The starting design is an antibody Fv set against a largely helical patch of a response regulator domain-containing protein from Hyphomicrobiales.

Target: MERPRINGASRTEISPDLSSRERECILWVARGKSSWDIGHILGISDNTVNFHIKNAMRKLEVSSRTVAAVKALNSGIIEL

Starting design: VH: EVQLVQSGAEVKKPGSSVKVSCKASGYTFTDYNMHWVRQAPGQSLEWIGYIIPKSGKTDYNQKFKNRATLTVDNPTNTAYMELSSLRSEDTAFYYCVNLYLMTYYWGQGTLVTVSS VL: DIQLTQSPSTLSASVGDRVTITCRASESLRKSHAAGLTWFQQKPGKAPKLLMYALDYPGSGVPSRFSGSGSGTEFTLTISSLQPDDFATYYCQQNDGGVWSFGQGTKVEVK

Here is the predicted structure of the unmutated complex.
């Protein structure tokens, strides 16, 4: 079920809807951490980390995790 | 705002069981593991285990593996920790703990007192 | 499970002192050690508060006098100049893919 629209007054910008997990993983990618490291930081498996990164890459329409991190930073989805 | 609100203090007799609840709000409950930690008065922190709400899968500290049971009720965003065969050394504050957006959120703690 | 041993168990210090607390992991920690290494501060009657995570990243609002470091099986928390608010008990914690271990704690008290 998709949301029908964005209510204009309370939302000033449209960006890809990354989940909290996807944002966490992409932030640590931007900080130069491997999926193995991220798994130990977040307390989840590295396979789960990779799943979230792949989903973030798909939503950001990019083909590498480094580009995903850069795009997320430039669009304000994450901040260092 | 993430909040973890636990059930109230309990007084139990040796040999009985206790079940502590932890109601979560402010995040997607099923996306994050719920951990349980205890601390006897004046003592160190002790990890009990975690539960993955989506699957119900658990992992326990070996010390508690045969006495602790972690469960969730996903519709109510509530996690439970049950400890059986209580002894006096189980007297402690019991905390639910969640790691969300690089922050550890702790419940307010539930004092369980085991005495005859 | 990974065992964490803190030293010292109790530390007496004065305001302004440089304080160093050590957390030593059992030999099997090396593959996950730095990434999962966390420090908590706890004051009486309160739940622990996040101080440092991922070895050397400060928690929200944590003063710059706190720093974390280490490698292999030995990790340290340093308070560069102890303040009155810093008298508390400190715990290291390892997050090993969701399996947690805590050190036994270090109480920092007034000299």
């Amino acid at each position: 079920m998709e949301r029908p629209r964005i209510n204009g007054a309370s939302r000033t910008e449209i960006s890809p809807d990354l989940s909290s997990r996807e944002r966490e993983c992409i932030l640590w990618v931007a900080r130069g951490k491997s999926s193995w490291d991220i798994g130990h930081i977040l307390g989840i498996s590295d396979n789960t980390v990779n799943f979230h990164i792949k989903n973030a890459m798909r939503k950001l329409e990019v083909s590498s995790r480094t580009v995903a991190a850069v795009k997320a930073l430039n669009s304000g989805i994450i901040e260092l | 705002e993430v909040q973890l609100v636990q059930s109230g203090a309990e007084v139990k007799k040796p040999g009985s069981s206790v079940k502590v609840s932890c109601k979560a709000s402010g995040y997607t409950f099923t996306d994050y593991n719920m951990h349980w930690v205890r601390q006897a008065p004046g003592q160190s922190l002790e990890w009990i285990g975690y539960i993955i709400p989506k699957s119900g899968k658990t992992d326990y500290n070996q010390k508690f593996k045969n006495r602790a049971t972690l469960t969730v009720d996903n519709p109510t965003n509530t996690a439970y920790m049950e400890l059986s065969s209580l002894r006096s050394e189980d007297t402690a504050f019991y905390y639910c703990v969640n790691l969300y957006l690089m922050t550890y959120y702790w419940g307010q703690g539930t004092l369980v007192t085991v005495s005859s | 499970d990974i065992q964490l041993t803190q030293s010292p168990s109790t530390l007496s210090a004065s305001v302004g002192d440089r304080v160093t607390i050590t957390c030593r992991a059992s030999e099997s920690l090396r593959k996950s050690h730095a990434a999962g290494l966390t420090w908590f501060q706890q004051k009486p009657g309160k739940a622990p508060k996040l101080l440092m995570y991922a070895l050397d990243y400060p928690g929200s609002g944590v003063p710059s006098r706190f720093s974390g470091s280490g490698s292999g099986t030995e990790f340290t928390l340093t308070i560069s100049s102890l303040q009155p608010d810093d008298f508390a008990t400190y715990y290291c914690q390892q997050n090993d893919g969701g399996v947690w271990s805590f050190g036994q704690g270090t109480k920092v008290e007034v000299k």

Residues are numbered sequentially along each chain, not by an antibody scheme. Heavy-chain Asp31, Tyr32, Tyr100 and Leu101 form hydrogen bonds around target Ser20, Arg21 and Glu24. Heavy-chain Met102 and light-chain Tyr53, Ala54 and Tyr57 gather around target Trp28, while CDR-L1 and CDR-L3 reach target Trp36, Asp37 and His40. All structures and outcomes here are computed, with nothing measured in a laboratory.

Round 1. What happens with heavy-chain Leu99Phe + Leu101Phe, both in CDR-H3?

Result: The modelled interface improves, and this design becomes the baseline. Phe99 keeps target Leu42 and adds Ile41. Phe101 retains the backbone hydrogen bond to target Glu24 and extends to Arg23. The larger rings plausibly cover more surface, outweighing a lost bond from heavy-chain Tyr32 to the target Arg21 backbone, though neither substitution can be credited alone.

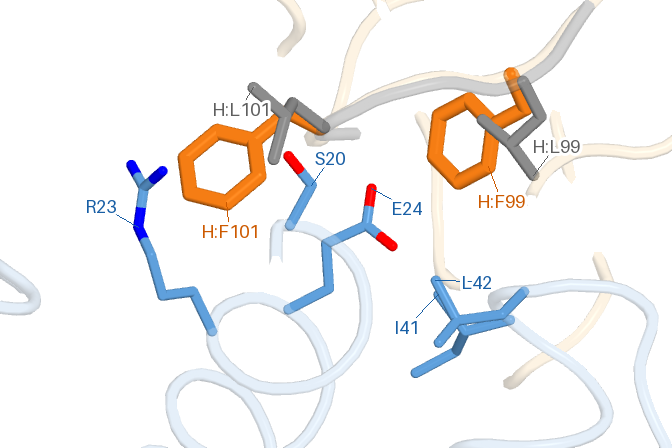
Heavy-chain Leu99Phe + Leu101Phe by target Ser20, Arg23, Glu24, Ile41 and Leu42, with old side chains gray, new ones orange and target residues blue. The close-ups each come from a single predicted structure, whose polar contacts are dashed; the description keeps to bonds found in a majority of the models.

Round 2. How does light-chain Tyr53Ile + Ala54Asn, where the framework meets CDR-L2, fare?

Result: The modelled interface deteriorates sharply, so the baseline stays. Both original residues lie against target Trp28, and Ala54 also meets target Ile41. The variant cannot be placed reliably, but losing a ring and adding a polar amide probably suits this hydrophobic patch poorly.

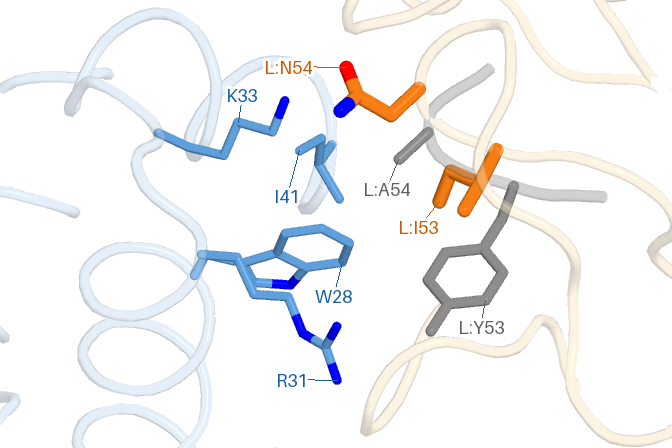
Light-chain Tyr53Ile + Ala54Asn with target Trp28, Arg31, Lys33 and Ile41.

Round 3. What follows from heavy-chain Met102Val + light-chain Gly98Glu?

Result: The variant is predicted to bind far more weakly and is dropped. Met102 spans target Glu24, Leu27 and Trp28, while Gly98 in CDR-L3 grazes target Gly43. Without a dependable pose, explanations are tentative: valine may lack the reach, or glutamate may crowd a close approach.

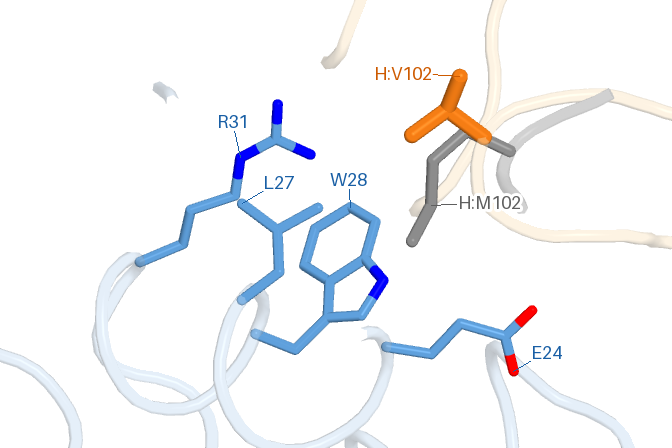
Heavy-chain Met102Val with target Glu24, Leu27, Trp28 and Arg31.

Round 4. What does heavy-chain Tyr32His + light-chain Tyr53Ile do?

Result: The modelled interface deteriorates greatly, and the baseline holds. In CDR-H1, His32 bonds to target Ser20 but lacks tyrosine's bond to target Glu24, and heavy-chain Tyr100 loses its own bond to that serine. Ile53 still touches target Trp28 and adds Ile41. The disrupted polar network is a likely cause, though Ile53 also features in round 2.

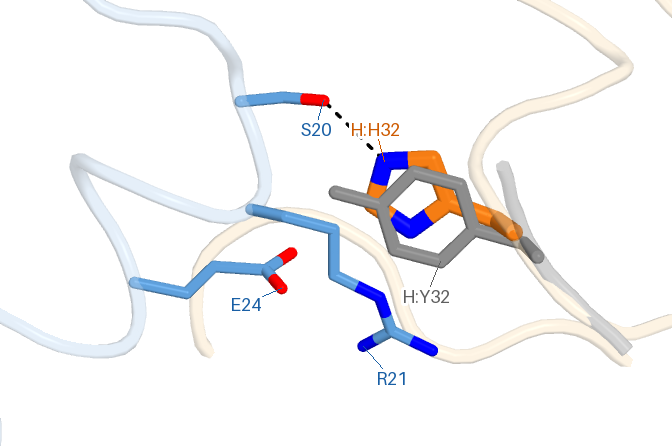
Heavy-chain Tyr32His with target Ser20, Arg21 and Glu24.

Round 5. What about heavy-chain Asn33His + Met102Phe + light-chain His33Asp?

Result: Predicted binding is much weaker, and nothing is kept. In the baseline, heavy-chain Asn33 skims target Gly43, Met102 lies along the target's Trp28 helix, and light-chain His33 rests on target Trp36 and His40. The variant's placement is too uncertain to show whether the added bulk or the new charge is responsible.

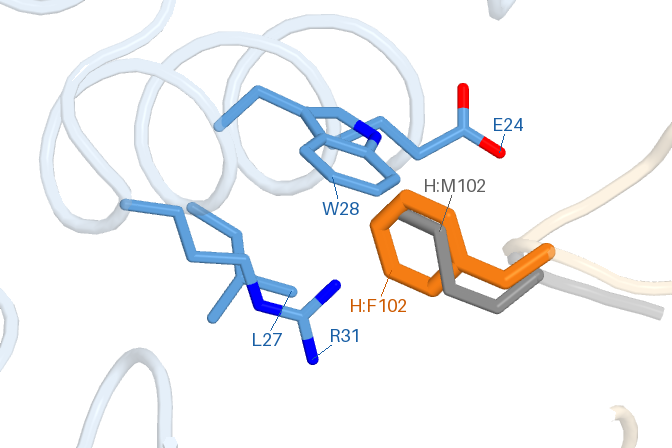
Heavy-chain Met102Phe with target Glu24, Leu27, Trp28 and Arg31.

Round 6. How does the design respond to light-chain Ala35Met + Gly97Arg, in CDR-L1 and CDR-L3?

Result: It is predicted to bind more tightly, and both substitutions join the baseline. Met35 meets target Asp37 and Ile41, as alanine does. Where Gly97 only brushes target Gly43, arginine stretches across Trp36, Gly39, His40 and Ile44, suggesting useful packing by its long side chain. Light-chain Ser32 also gains a hydrogen bond to target Asp37, although some packing elsewhere is lost.

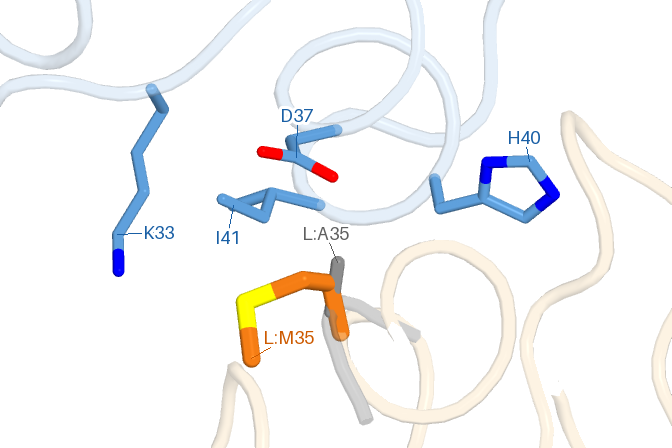
Light-chain Ala35Met with target Lys33, Asp37, His40 and Ile41.

Round 7. What is the effect of heavy-chain Phe99Asp + light-chain Arg97Gly?

Result: The modelled interface deteriorates severely, leaving the baseline unchanged. No trustworthy pose emerges. Aspartate would put a charge against hydrophobic target Leu42, and glycine would give up arginine's coverage around target Trp36 and His40, so both may contribute.

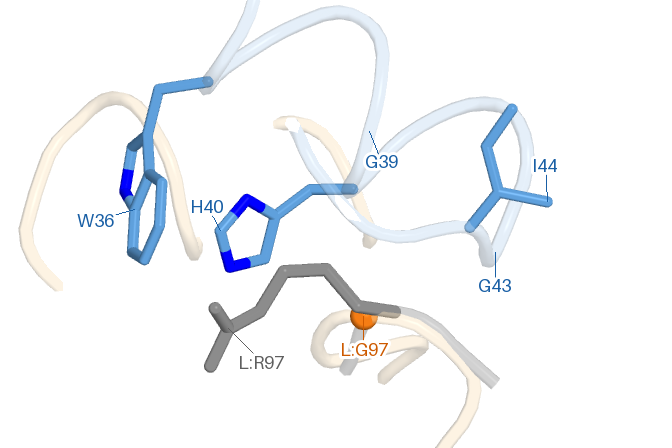
Light-chain Arg97Gly with target Trp36, Gly39, His40, Gly43 and Ile44.

Round 8. Where does light-chain Ser32Asp + Arg97Gly lead?

Result: The variant is predicted to bind more weakly and is set aside. Asp32 stays against target Trp36, but serine's hydrogen bond to target Asp37 gives way to neighbouring negative charges. Gly97 makes only glancing contact with target His40 and Gly43. Repulsion and lost packing are both plausible costs.

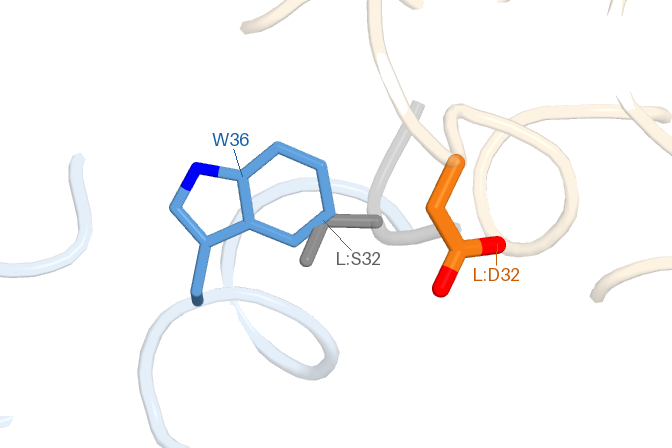
Light-chain Ser32Asp with target Trp36, the old binder overlaid on the new pose.

Round 9. What comes of light-chain Ser32Arg + Gly36Ala, both in CDR-L1?

Result: The modelled interface deteriorates, and the baseline remains. Arg32 trades the bond to target Asp37 for a backbone hydrogen bond with target His40, which Ala36 also presses against. Meanwhile light-chain Arg97 loses target Trp36 and Ile44, so the extra bulk may displace a useful neighbour.

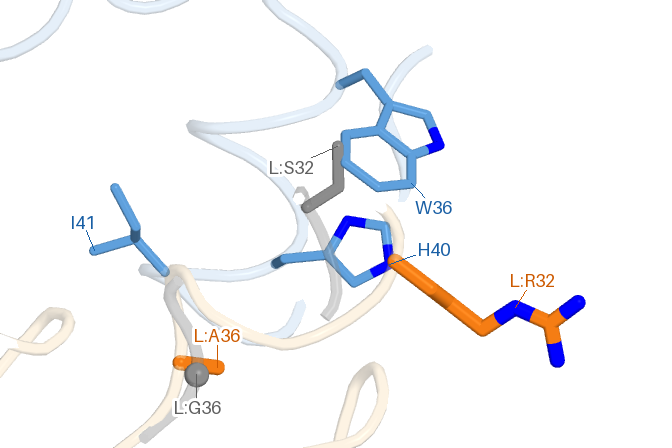
Light-chain Ser32Arg + Gly36Ala with target Trp36, His40 and Ile41, the old binder overlaid on the new pose.

Round 10. How does heavy-chain Ser55Asn + Met102Leu + light-chain Arg97Phe compare?

Result: It is predicted to bind more weakly and is not carried forward. Position 55 in CDR-H2 has no lasting target contact either way. Leu102 keeps target Trp28 and adds Leu27, while Phe97 covers much of arginine's patch, exchanging target Ile44 for Ser45. Heavy-chain Phe101 slips off target Ser20, but these contacts do not clearly explain the decline.

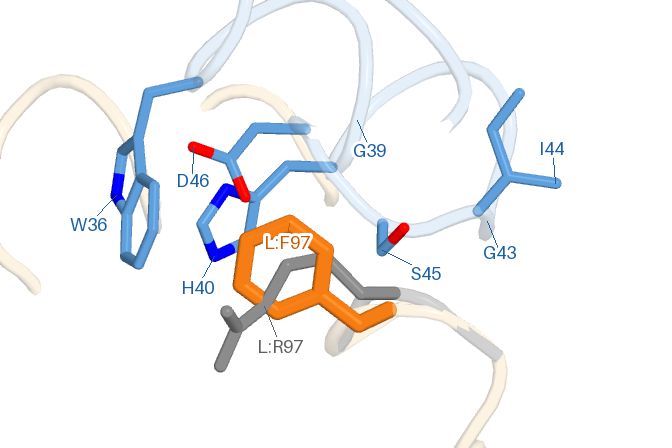
Light-chain Arg97Phe with target Trp36, Gly39, His40, Gly43, Ile44, Ser45 and Asp46.

Round 11. What happens with light-chain Tyr53Leu + Asn95Ile?

Result: The modelled interface deteriorates steeply, so the baseline stands. Leu53 still meets target Trp28, and Ile95 in CDR-L3, like asparagine, only skirts the region around target Ile41. Light-chain Arg97, however, loses target Trp36 and His40. The branched isoleucine may disturb its loop, or leucine may be a poor stand-in for the aromatic ring.

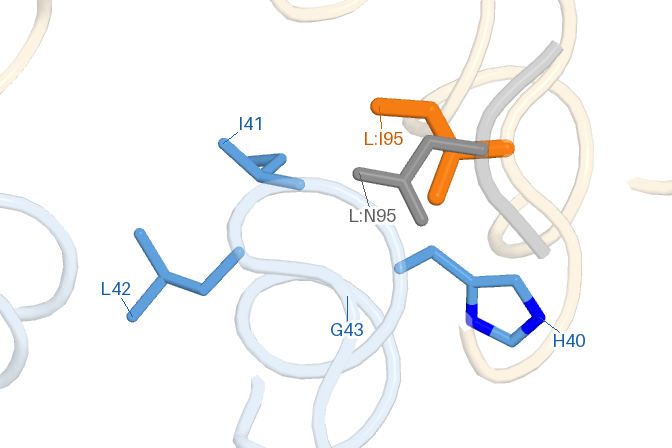
Light-chain Asn95Ile with target His40, Ile41, Leu42 and Gly43.

Round 12. How does heavy-chain Tyr32Ile + light-chain Ser32Thr fare?

Result: The design is predicted to bind far more weakly and is discarded. Ile32 touches only target Arg21, without tyrosine's hydrogen bonds to that residue's backbone and to target Glu24. Heavy-chain Tyr100 leaves target Ser20, echoing round 4, and light-chain Thr32 has no steady hold on target Trp36 or Asp37. Both sides of the interface appear to loosen.

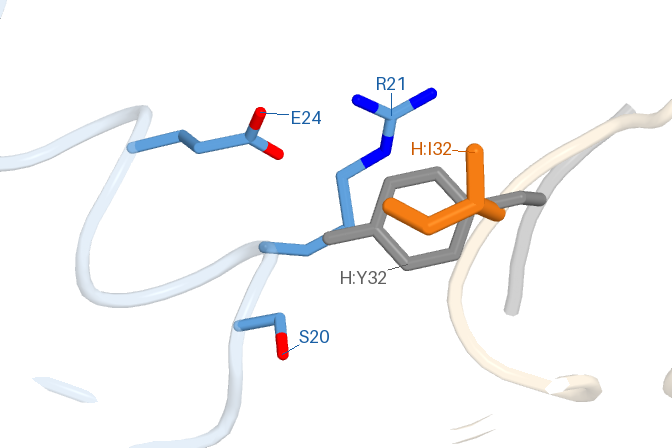
Heavy-chain Tyr32Ile with target Ser20, Arg21 and Glu24.

Round 13. What does heavy-chain Tyr100Phe + light-chain Gly98Ala do?

Result: The modelled interface deteriorates, and neither substitution is kept. Phe100 still rests on target Ser20 but has no hydroxyl to bond with it. Ala98 loses glycine's backbone-to-backbone hydrogen bond with target Gly43. New contacts, including a bond from heavy-chain Asn33 to that same backbone, apparently do not compensate.

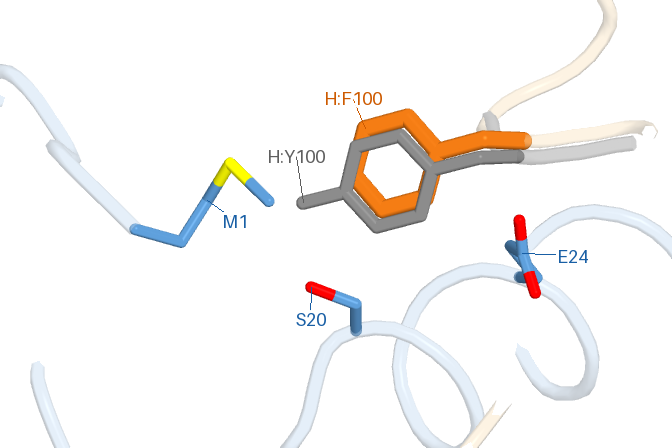
Heavy-chain Tyr100Phe with target Met1, Ser20 and Glu24.

Round 14. What follows from heavy-chain Tyr32Ala + Phe101Val?

Result: Predicted binding is far weaker, and the baseline is retained. Together the original rings cover target Ser20, Arg21, Arg23 and Glu24. The variant has no convincing placement, but shrinking both presumably strips away that packing along with the tyrosine's hydrogen bonds.

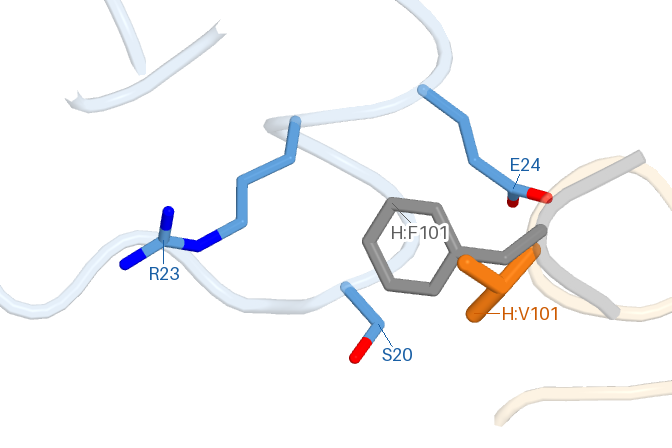
Heavy-chain Phe101Val with target Ser20, Arg23 and Glu24.

Round 15. What is the effect of heavy-chain Ile52Asp + Ser55Thr + Phe99Leu?

Result: The modelled interface improves, making this the baseline. Positions 52 and 55 in CDR-H2 have no stable target contact before or after. Leu99 meets target Leu42 as phenylalanine does, so a ring seems unnecessary there. Heavy-chain Met102 gains target Ile41, but the contacts otherwise leave the improvement unexplained.

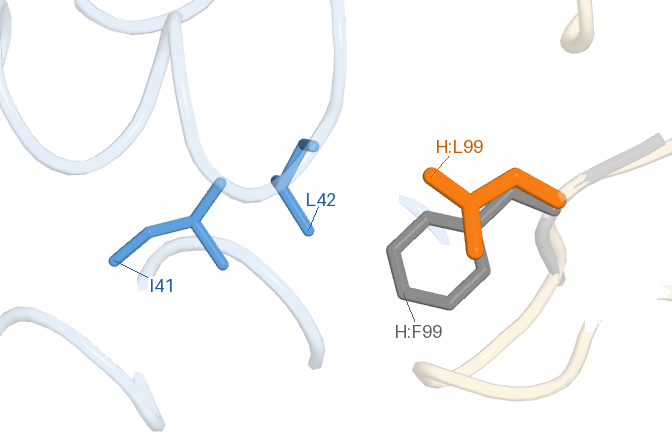
Heavy-chain Phe99Leu with target Ile41 and Leu42.

The round 15 design is the best overall, with a confidently modelled interface, and is predicted to bind far more tightly than the start. It carries heavy-chain Ile52Asp + Ser55Thr + Leu101Phe and light-chain Ala35Met + Gly97Arg, with heavy-chain position 99 back to leucine.

Final design: VH: EVQLVQSGAEVKKPGSSVKVSCKASGYTFTDYNMHWVRQAPGQSLEWIGYIDPKTGKTDYNQKFKNRATLTVDNPTNTAYMELSSLRSEDTAFYYCVNLYFMTYYWGQGTLVTVSS VL: DIQLTQSPSTLSASVGDRVTITCRASESLRKSHAMGLTWFQQKPGKAPKLLMYALDYPGSGVPSRFSGSGSGTEFTLTISSLQPDDFATYYCQQNDRGVWSFGQGTKVEVK

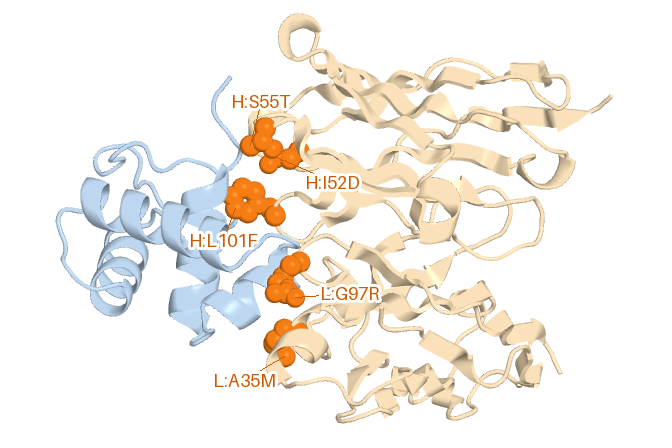
The final complex, with the target pale blue, the binder pale orange and side chains that differ from the start as orange spheres.

Around target Ser20, Arg21 and Glu24, the predictions favor aromatic packing with hydrogen bonds: tyrosines at heavy-chain 32 and 100, beside phenylalanine at 101. For the hydrophobic patch of target Trp28, Ile41 and Leu42, they favor leucine or phenylalanine at heavy-chain 99, flexible heavy-chain Met102, and light-chain Met35, Tyr53 and Ala54. Along target Trp36 to Ile44, they favor a long arginine at light-chain 97, followed by Gly98 for a backbone bond to target Gly43.

Because the substitutions come in groups, individual liabilities are inferred. The predictions argue against shrinking heavy-chain Tyr32 or light-chain Tyr53, removing the hydroxyl of heavy-chain Tyr100, and enlarging light-chain Ser32 or Gly98. They also disfavor polar or charged groups against the hydrophobic patch, and negative charge beside target Asp37.